# Reshaping a nanobody against a helix-turn-helix domain protein

Our starting design is a 125-residue nanobody that rests its CDR2 and CDR3 loops against helices and adjoining loops of its target, a helix-turn-helix domain protein.

Starting design: QVQLQESGGGLVQPGGSLRLSCAASGLTVSTLGMGWFRQAPGKEREFVAMIGRLLGVTDYADSVKGRFTISRDNGKNTVYLQMDSLKPEDTAVYYCAAKTRYGGSIRRPEGIDSWGQGTQVTVSS

Target: MTIGKRIREVRLQNDMSLRDFAELIEVTDTAVMEWEKGISNIPFVCAIEIADRFDVKLNWLAGLED

The two are predicted to dock like this:
């Protein structure tokens, strides 16, 4: 599963739209969409914030663990 | 196994304040995803607040944002919910919640693996 698909899984598991998710982590919904589709790479600090706000393992989110 | 015990609930007038405490034993609160949920009569248990175990980021339900504050005291192994500007709509049983495992949502009851017994908060004139 790609990093973008894992970001999408986290968002959908929490019943959030792109807009709600983006607002929570203080980025644009376009940025989230591009990360999810693999168009652009998520900045590391954003991945850390997602891991903390949604209580997921950072290594899993980064694709280093299944 | 973590055990959670809430305290600090009670009866308060609208506009008043209460501070709930959740004392944890068995595990250190800094290793847990921690939060608060509430359940009003006839309603489902709903998310109120969470504090992240990695950086200590905090998030709140929209209905309480700006009025409630979650915090953690690692020295006392306790998580708090400071509730200000209380409204009758805040009347509910408040539950301390902990996630020991990763996976599942900290914002949904199904993602929580440890609950306290609950403490009643009643806001009425």
């Amino acid at each position: 599963m790609t990093i973008g698909k894992r970001i999408r899984e986290v968002r959908l598991q929490n019943d959030m739209s792109l807009r709600d998710f983006a607002e929570l982590i203080e980025v644009t919904d376009t940025a989230v969409m591009e990360w999810e589709k693999g168009i652009s790479n998520i900045p590391f600090v954003c991945a850390i914030e997602i891991a903390d706000r949604f209580d997921v393992k950072l290594n899993w989110l980064a694709g280093l663990e299944d | 196994q973590v055990q959670l015990q809430e305290s600090g609930g009670g009866l308060v007038q609208p506009g008043g304040s209460l501070r709930l405490s959740c004392a944890a034993s068995g595990l250190t609160v800094s290793t847990l995803g921690m939060g608060w949920f509430r359940q009003a009569p006839g309603k489902e248990r709903e998310f109120v607040a969470m504090i992240g175990r990695l950086l200590g980021v905090t998030d709140y339900a929209d209905s309480v944002k700006g009025r409630f504050t979650i915090s953690r005291d690692n020295g006392k192994n306790t998580v708090y919910l400071q509730m200000d500007s209380l409204k009758p709509e805040d009347t509910a049983v408040y539950y301390c919640a902990a996630k020991t495992r990763y996976g599942g949502s900290i914002r949904r009851p199904e993602g929580i693996d440890s609950w306290g017994q609950g403490t009643q908060v009643t806001v009425s004139s």

Every structure and binding outcome here is computed, and none has been measured at the bench. Numbering runs sequentially along each chain, without an antibody scheme.

The backbone of binder residues 53 to 57, in CDR2, hydrogen-bonds to target D52. Binder R53 and K99 form salt bridges with target D55, while binder S105 and R108 reach target N14 and D15. Note that both chains have an R53. Each round alters the parent sequence, meaning the best design so far.

## Round 1: L to S at position 55, D to W at position 59

Do these swaps reduce the binder's predicted affinity? Yes, they do, so the parent stays.

In the parent, binder L55 lies against target I48 and D52, and binder D59 forms a salt bridge with target R53. The variant cannot be placed reliably. Giving up both a nonpolar contact and a charge pair is a plausible cause.

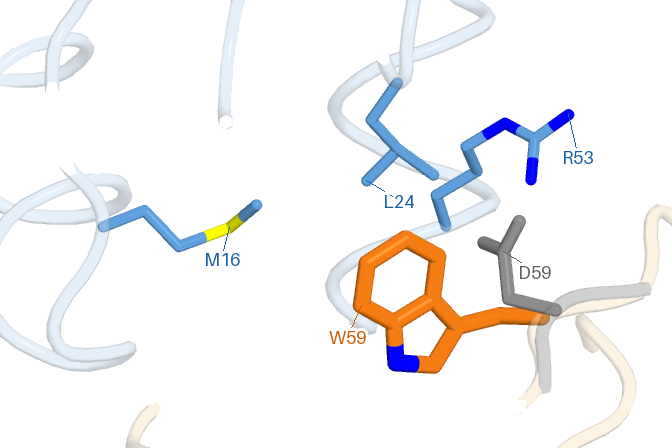
D to W at binder position 59, with the old side chain gray, the new one orange, and target M16, L24 and R53 blue. Here and below, any dashes link polar atoms that lie close in one sampled model; the discussion ignores those that don't recur across predictions.

## Round 2: L to N at position 54, R to N at position 108

Could these asparagines weaken the interaction? Yes, they are expected to weaken it greatly, and we drop them.

Binder L54 nestles against target A51 and D52, and binder R108 pairs with target D15. No dependable arrangement emerges for the variant, perhaps because asparagine supplies neither a hydrophobic surface nor a positive charge.

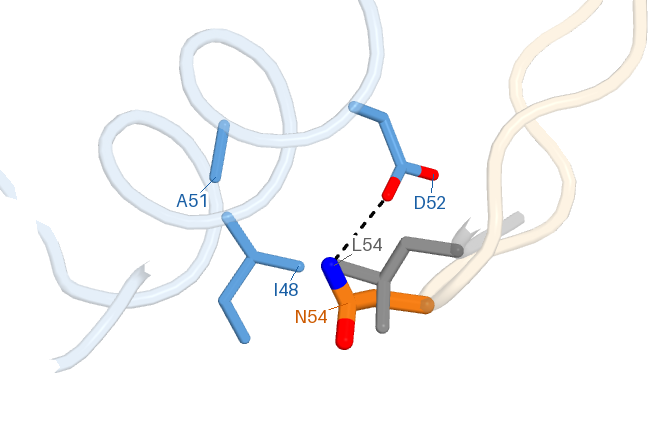
L to N at binder position 54, beside target I48, A51 and D52.

## Round 3: G to L at position 33, Y to R at position 102

Suppose we introduce both swaps: is binding predicted to drop? Yes, steeply, so neither is kept.

Binder G33, in CDR1, only grazes target D55, while binder Y102 covers the target loop of D55, V56 and K57. The variant's placement is uncertain. Leucine may crowd the site, or the loop may prefer an aromatic ring.

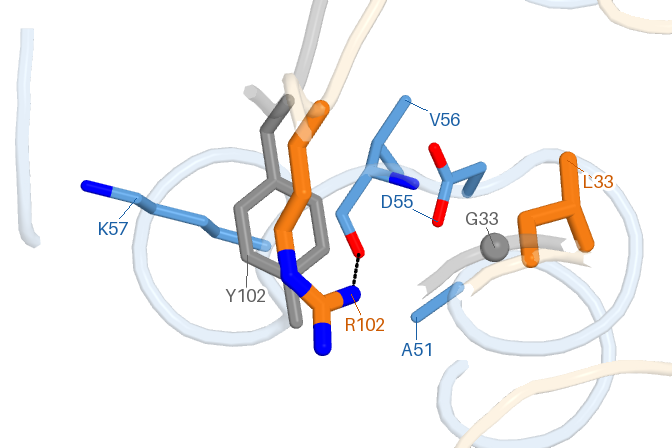
Y to R at binder position 102 and G to L at 33, with target A51, D55, V56 and K57.

## Round 4: K to R at position 99, Y to W at position 102

Which binds more strongly, this variant or the parent? The variant is predicted to, and it becomes the parent sequence.

Binder R99 keeps lysine's close contact and salt bridge with target D55 and adds a hydrogen bond to that residue's backbone. Binder W102 covers the same target loop as tyrosine, while binder D59 loses touch with target L24. Arginine's extra hydrogen-bond donors and tryptophan's broader ring could each help, but we cannot separate them.

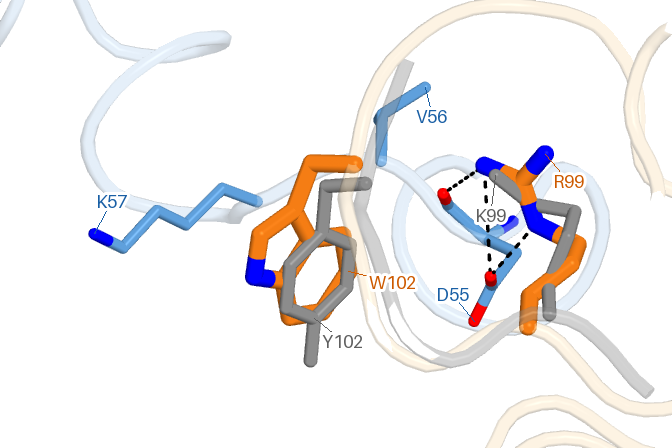
Y to W at binder position 102 and K to R at 99, with target D55, V56 and K57.

## Round 5: L to I at position 55, V to I at position 57

Would these isoleucines be expected to raise or lower binding? Raise it, most likely, and both carry forward.

Binder I55 meets target I48 and D52 as leucine did. Binder I57, one carbon larger than valine, still touches target D52 and R53 and now reaches E49. Both retain their backbone hydrogen bonds to target D52, so the gain may come from covering the helix more fully.

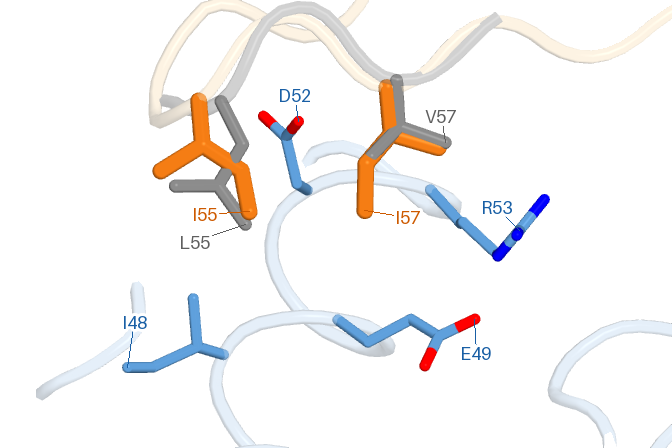
V to I at binder position 57 and L to I at 55, with target I48, E49, D52 and R53.

## Round 6: R to N at position 53, S to Y at position 105

Would trading the parent for this variant improve our binder? No, the prediction is a large setback, and the parent stands.

Binder R53 forms a salt bridge with target D55, and binder S105 hydrogen-bonds to target N14. We get no trustworthy view of the new contacts. Neutral asparagine cannot make that bridge, and tyrosine may suit this polar patch poorly.

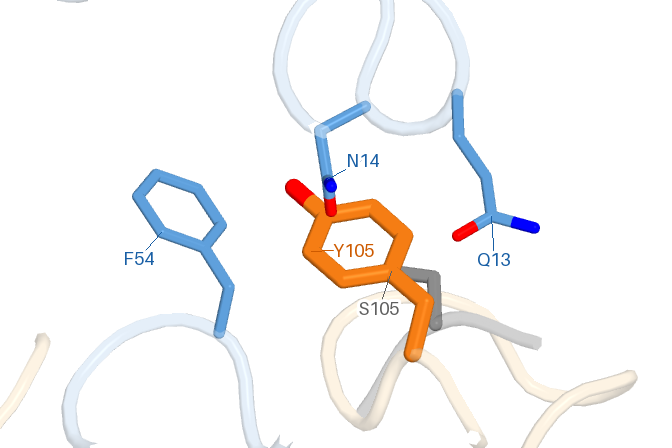
S to Y at binder position 105, with the variant laid onto the earlier design's pose near target Q13, N14 and F54.

## Round 7: I to R at position 57, I to K at position 106

Do these positive charges reduce the computed affinity? Yes, sharply, so both isoleucines stay.

Binder R57 keeps isoleucine's contacts and gains a salt bridge to target E49, but sits near the positive target R53. Binder I106 lay against target F54 and D55; lysine keeps F54, leaves D55 and hydrogen-bonds to the backbone of target R53. Elsewhere, binder M50 loses its contact with target R53, binder D59 its salt bridge there, and binder S105 its bond to target N14. Repulsion and these losses may outweigh the new bonds.

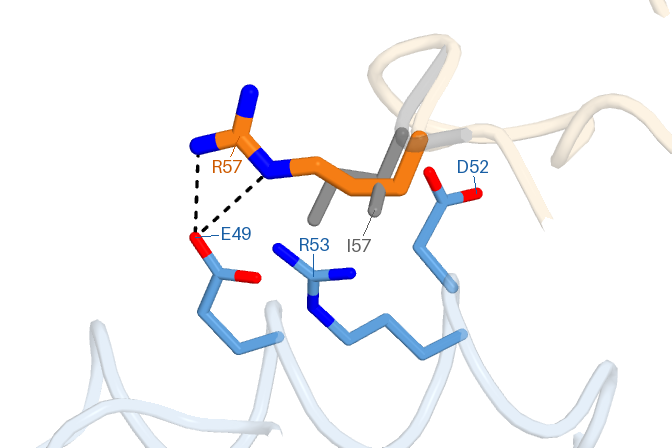
I to R at binder position 57, with target E49, D52 and R53.

## Round 8: G to N at position 33, L to K at position 54

Could this pair weaken the interaction? Yes, a severe weakening is predicted, and the parent is unchanged.

Binder L54 leans on target D52, so lysine might seem a natural partner, yet the variant finds no convincing position. Perhaps position 54 needs a nonpolar shape more than a charge, or position 33 has little room for a side chain.

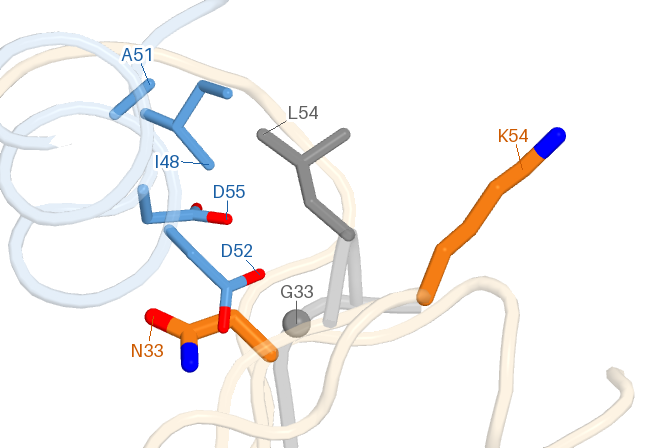
L to K at binder position 54 and G to N at 33, with target I48, A51, D52 and D55.

## Round 9: L to I at position 54, S to R at position 105

Assume we make these swaps: is binding predicted to drop? No, it is predicted to rise, giving us a new parent sequence.

Binder I54 keeps leucine's hold on target D52 and restores the contact with target A51 seen at the start. Where serine bonded to target N14, binder R105 rests on target Q13 and forms a salt bridge with D15. Binder G103 also gains a backbone-to-backbone hydrogen bond with target D55.

There are costs: binder R99 loses its bond to that backbone, and target R53 loses its contact with binder M50 and its salt bridge with binder D59. Together, the gains appear to matter more.

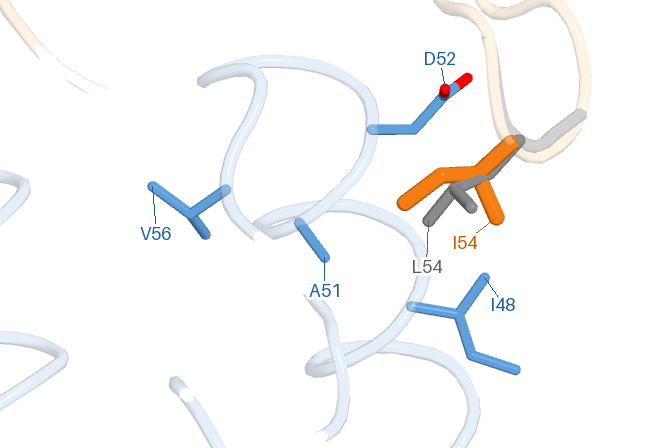
L to I at binder position 54, with target I48, A51, D52 and V56.

## Round 10: M to G at position 50, I to H at position 106

Rank this variant against the parent: which binds more strongly? The parent, by a wide computed margin, so we keep it.

Binder M50 now only brushes target R53, while binder I106 sits against target F54 and bonds through its backbone to N14. The variant's position is unresolved. Glycine might loosen the support for CDR2, and polar histidine might suit target F54 less well.

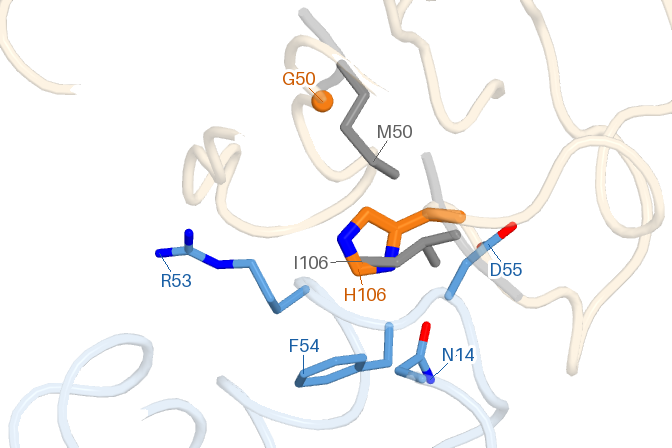
I to H at binder position 106 and M to G at 50, with target N14, R53, F54 and D55.

## Round 11: D to V at position 59, R to L at position 105

Should we expect these nonpolar residues to raise or lower binding? Lower it considerably, so neither is retained.

Binder D59 has no lasting contact, whereas valine meets target R53. Binder L105, however, only skims target Q13 and N14 and gives up arginine's bridge to D15, and binder R99 fits less closely against target D55. New links from binder G104 to target N14 and binder R108 to target D15 apparently fail to compensate.

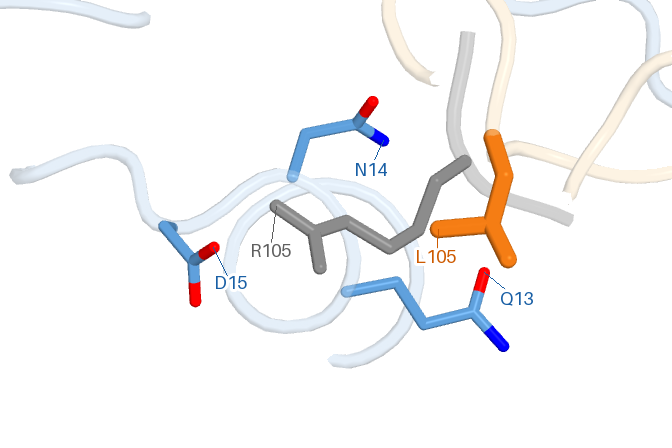
R to L at binder position 105, with target Q13, N14 and D15.

## Round 12: I to N at position 54, I to L at position 106

Would adopting this variant improve our binder? No, it is modelled as a major step back, and we leave it.

Binder N54 replaces isoleucine's snug fit with hydrogen bonds to target D52 and the backbones of A51 and V56. Binder L106 loses its hold on target N14 and F54. Binder G104 and R105 pick up contacts there, but R105 loses its bridge to target D15, and binder R99 its close fit against target D55. Extra hydrogen bonds may gain little, since polar groups must shed water to make them.

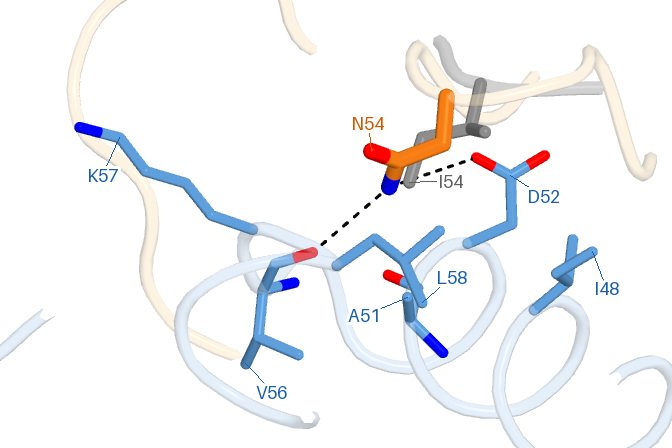
I to N at binder position 54, with target residues including A51, D52 and V56.

## Round 13: R to Y at position 53, I to R at position 55

Does moving the positive charge along CDR2 reduce predicted affinity? Yes, by a great deal, and the parent remains.

The swaps remove binder R53's salt bridge to target D55 and put a charge where binder I55 meets the hydrophobic target I48. Either could hurt, though the variant's structure is too uncertain to say.

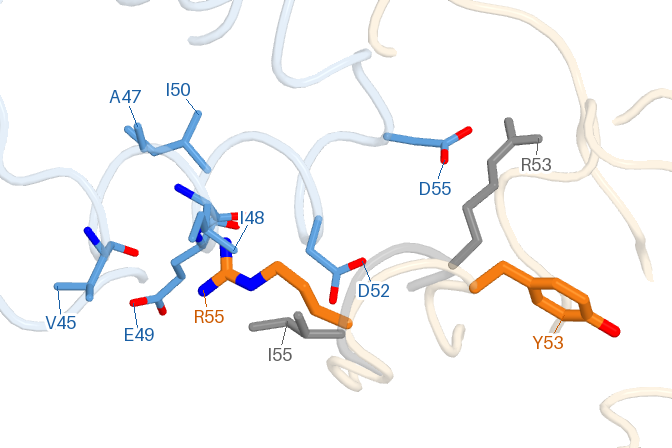
I to R at binder position 55 and R to Y at 53, with the variant laid onto the earlier design's pose near target I48, E49, D52 and D55.

## Round 14: G to K at position 52, T to V at position 58

Could these swaps weaken the interaction? Yes, it is expected to be far weaker, so both are discarded.

Binder G52 and T58 make only glancing contact with target D52 and R53, respectively, and the variant has no reliable placement. The contacts do not explain this result, although glycine may permit a loop shape that lysine resists.

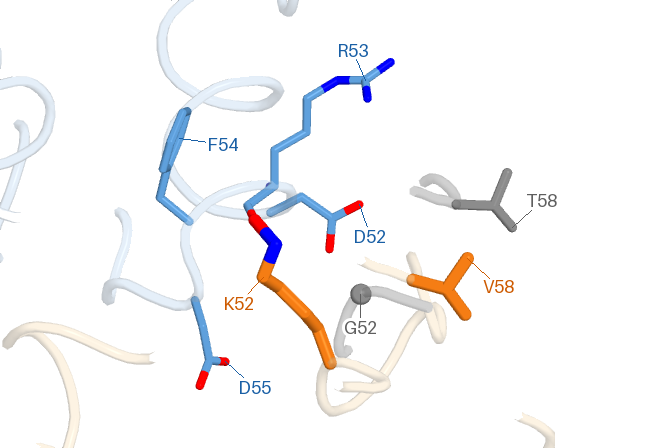
G to K at binder position 52 and T to V at 58, with target D52, R53, F54 and D55.

## Round 15: I to H at position 55, G to K at position 103

With these swaps in place, is binding predicted to fall? Yes, a long way, and we stay with the parent.

Binder I55 adjoins target I48 and D52, and binder G103 bonds backbone to backbone with target D55. Where the variant sits is unclear. Histidine may be too polar, or lysine may obstruct the close approach of the backbones.

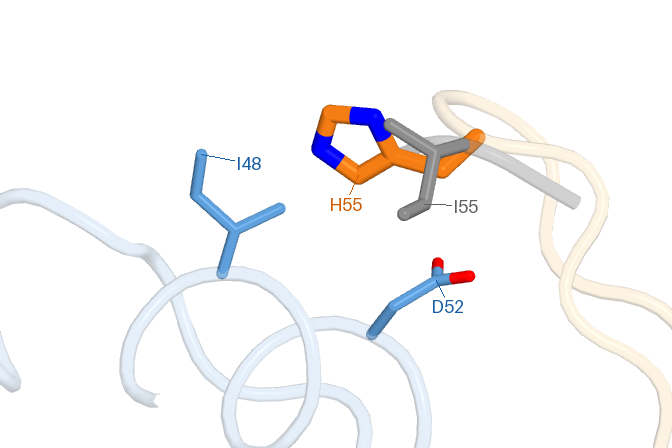
I to H at binder position 55, with the variant laid onto the earlier design's pose beside target I48 and D52.

## Round 16: R to Y at position 105, I to L at position 106

Which holds the target more strongly, parent or variant? The parent is predicted to be much stronger, so it stays.

Binder Y105 lies against target N14 and F54, abandoning arginine's contacts with Q13 and D15. Binder L106 again has no stable partner, and binder R99 fits less closely against target D55, although binder R108 bridges to target D15. Leucine's repeated disengagement suggests that isoleucine's branching matters here.

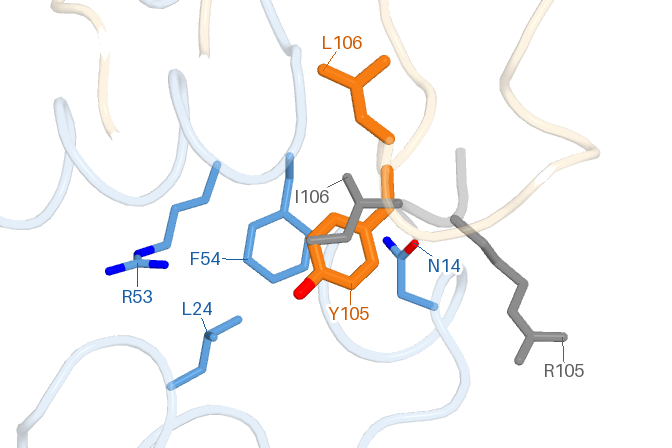
R to Y at binder position 105 and I to L at 106, with the old binder laid onto the new pose near target N14, L24, R53 and F54.

## The resulting design and what the target wants

The best design overall comes from round 9 and is predicted to bind far better than the start. It carries I54, I55, I57, R99, W102 and R105.

Final design: QVQLQESGGGLVQPGGSLRLSCAASGLTVSTLGMGWFRQAPGKEREFVAMIGRIIGITDYADSVKGRFTISRDNGKNTVYLQMDSLKPEDTAVYYCAARTRWGGRIRRPEGIDSWGQGTQVTVSS

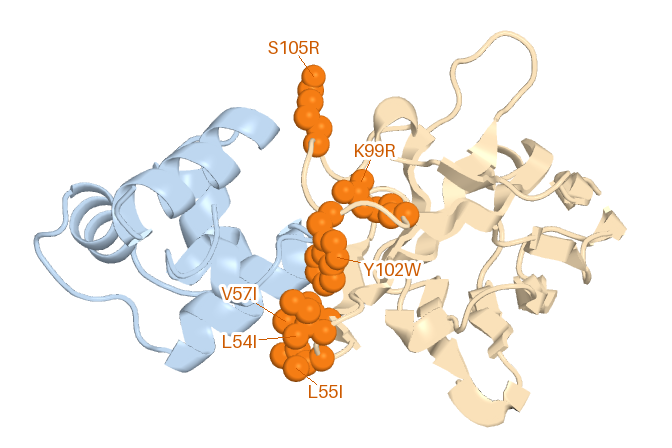
The whole final complex, with the target pale blue, the binder pale orange, and side chains that differ from the start as orange spheres.

Every round pairs its swaps, so preferences at single positions are inferences. In CDR2, the predictions favor a backbone that hydrogen-bonds to target D52, with isoleucines at binder positions 54, 55 and 57 covering the surrounding helix. Around target D55, they favor arginines at binder positions 53 and 99 and a broad aromatic ring at 102. They also favor binder R105 facing target D15 and binder I106 against target F54.

The predictions discourage polar or charged replacements for those isoleucines, even where a new bond looks available, and they discourage leucine at binder position 106. They also favor leaving binder glycines 33, 52 and 103 without side chains.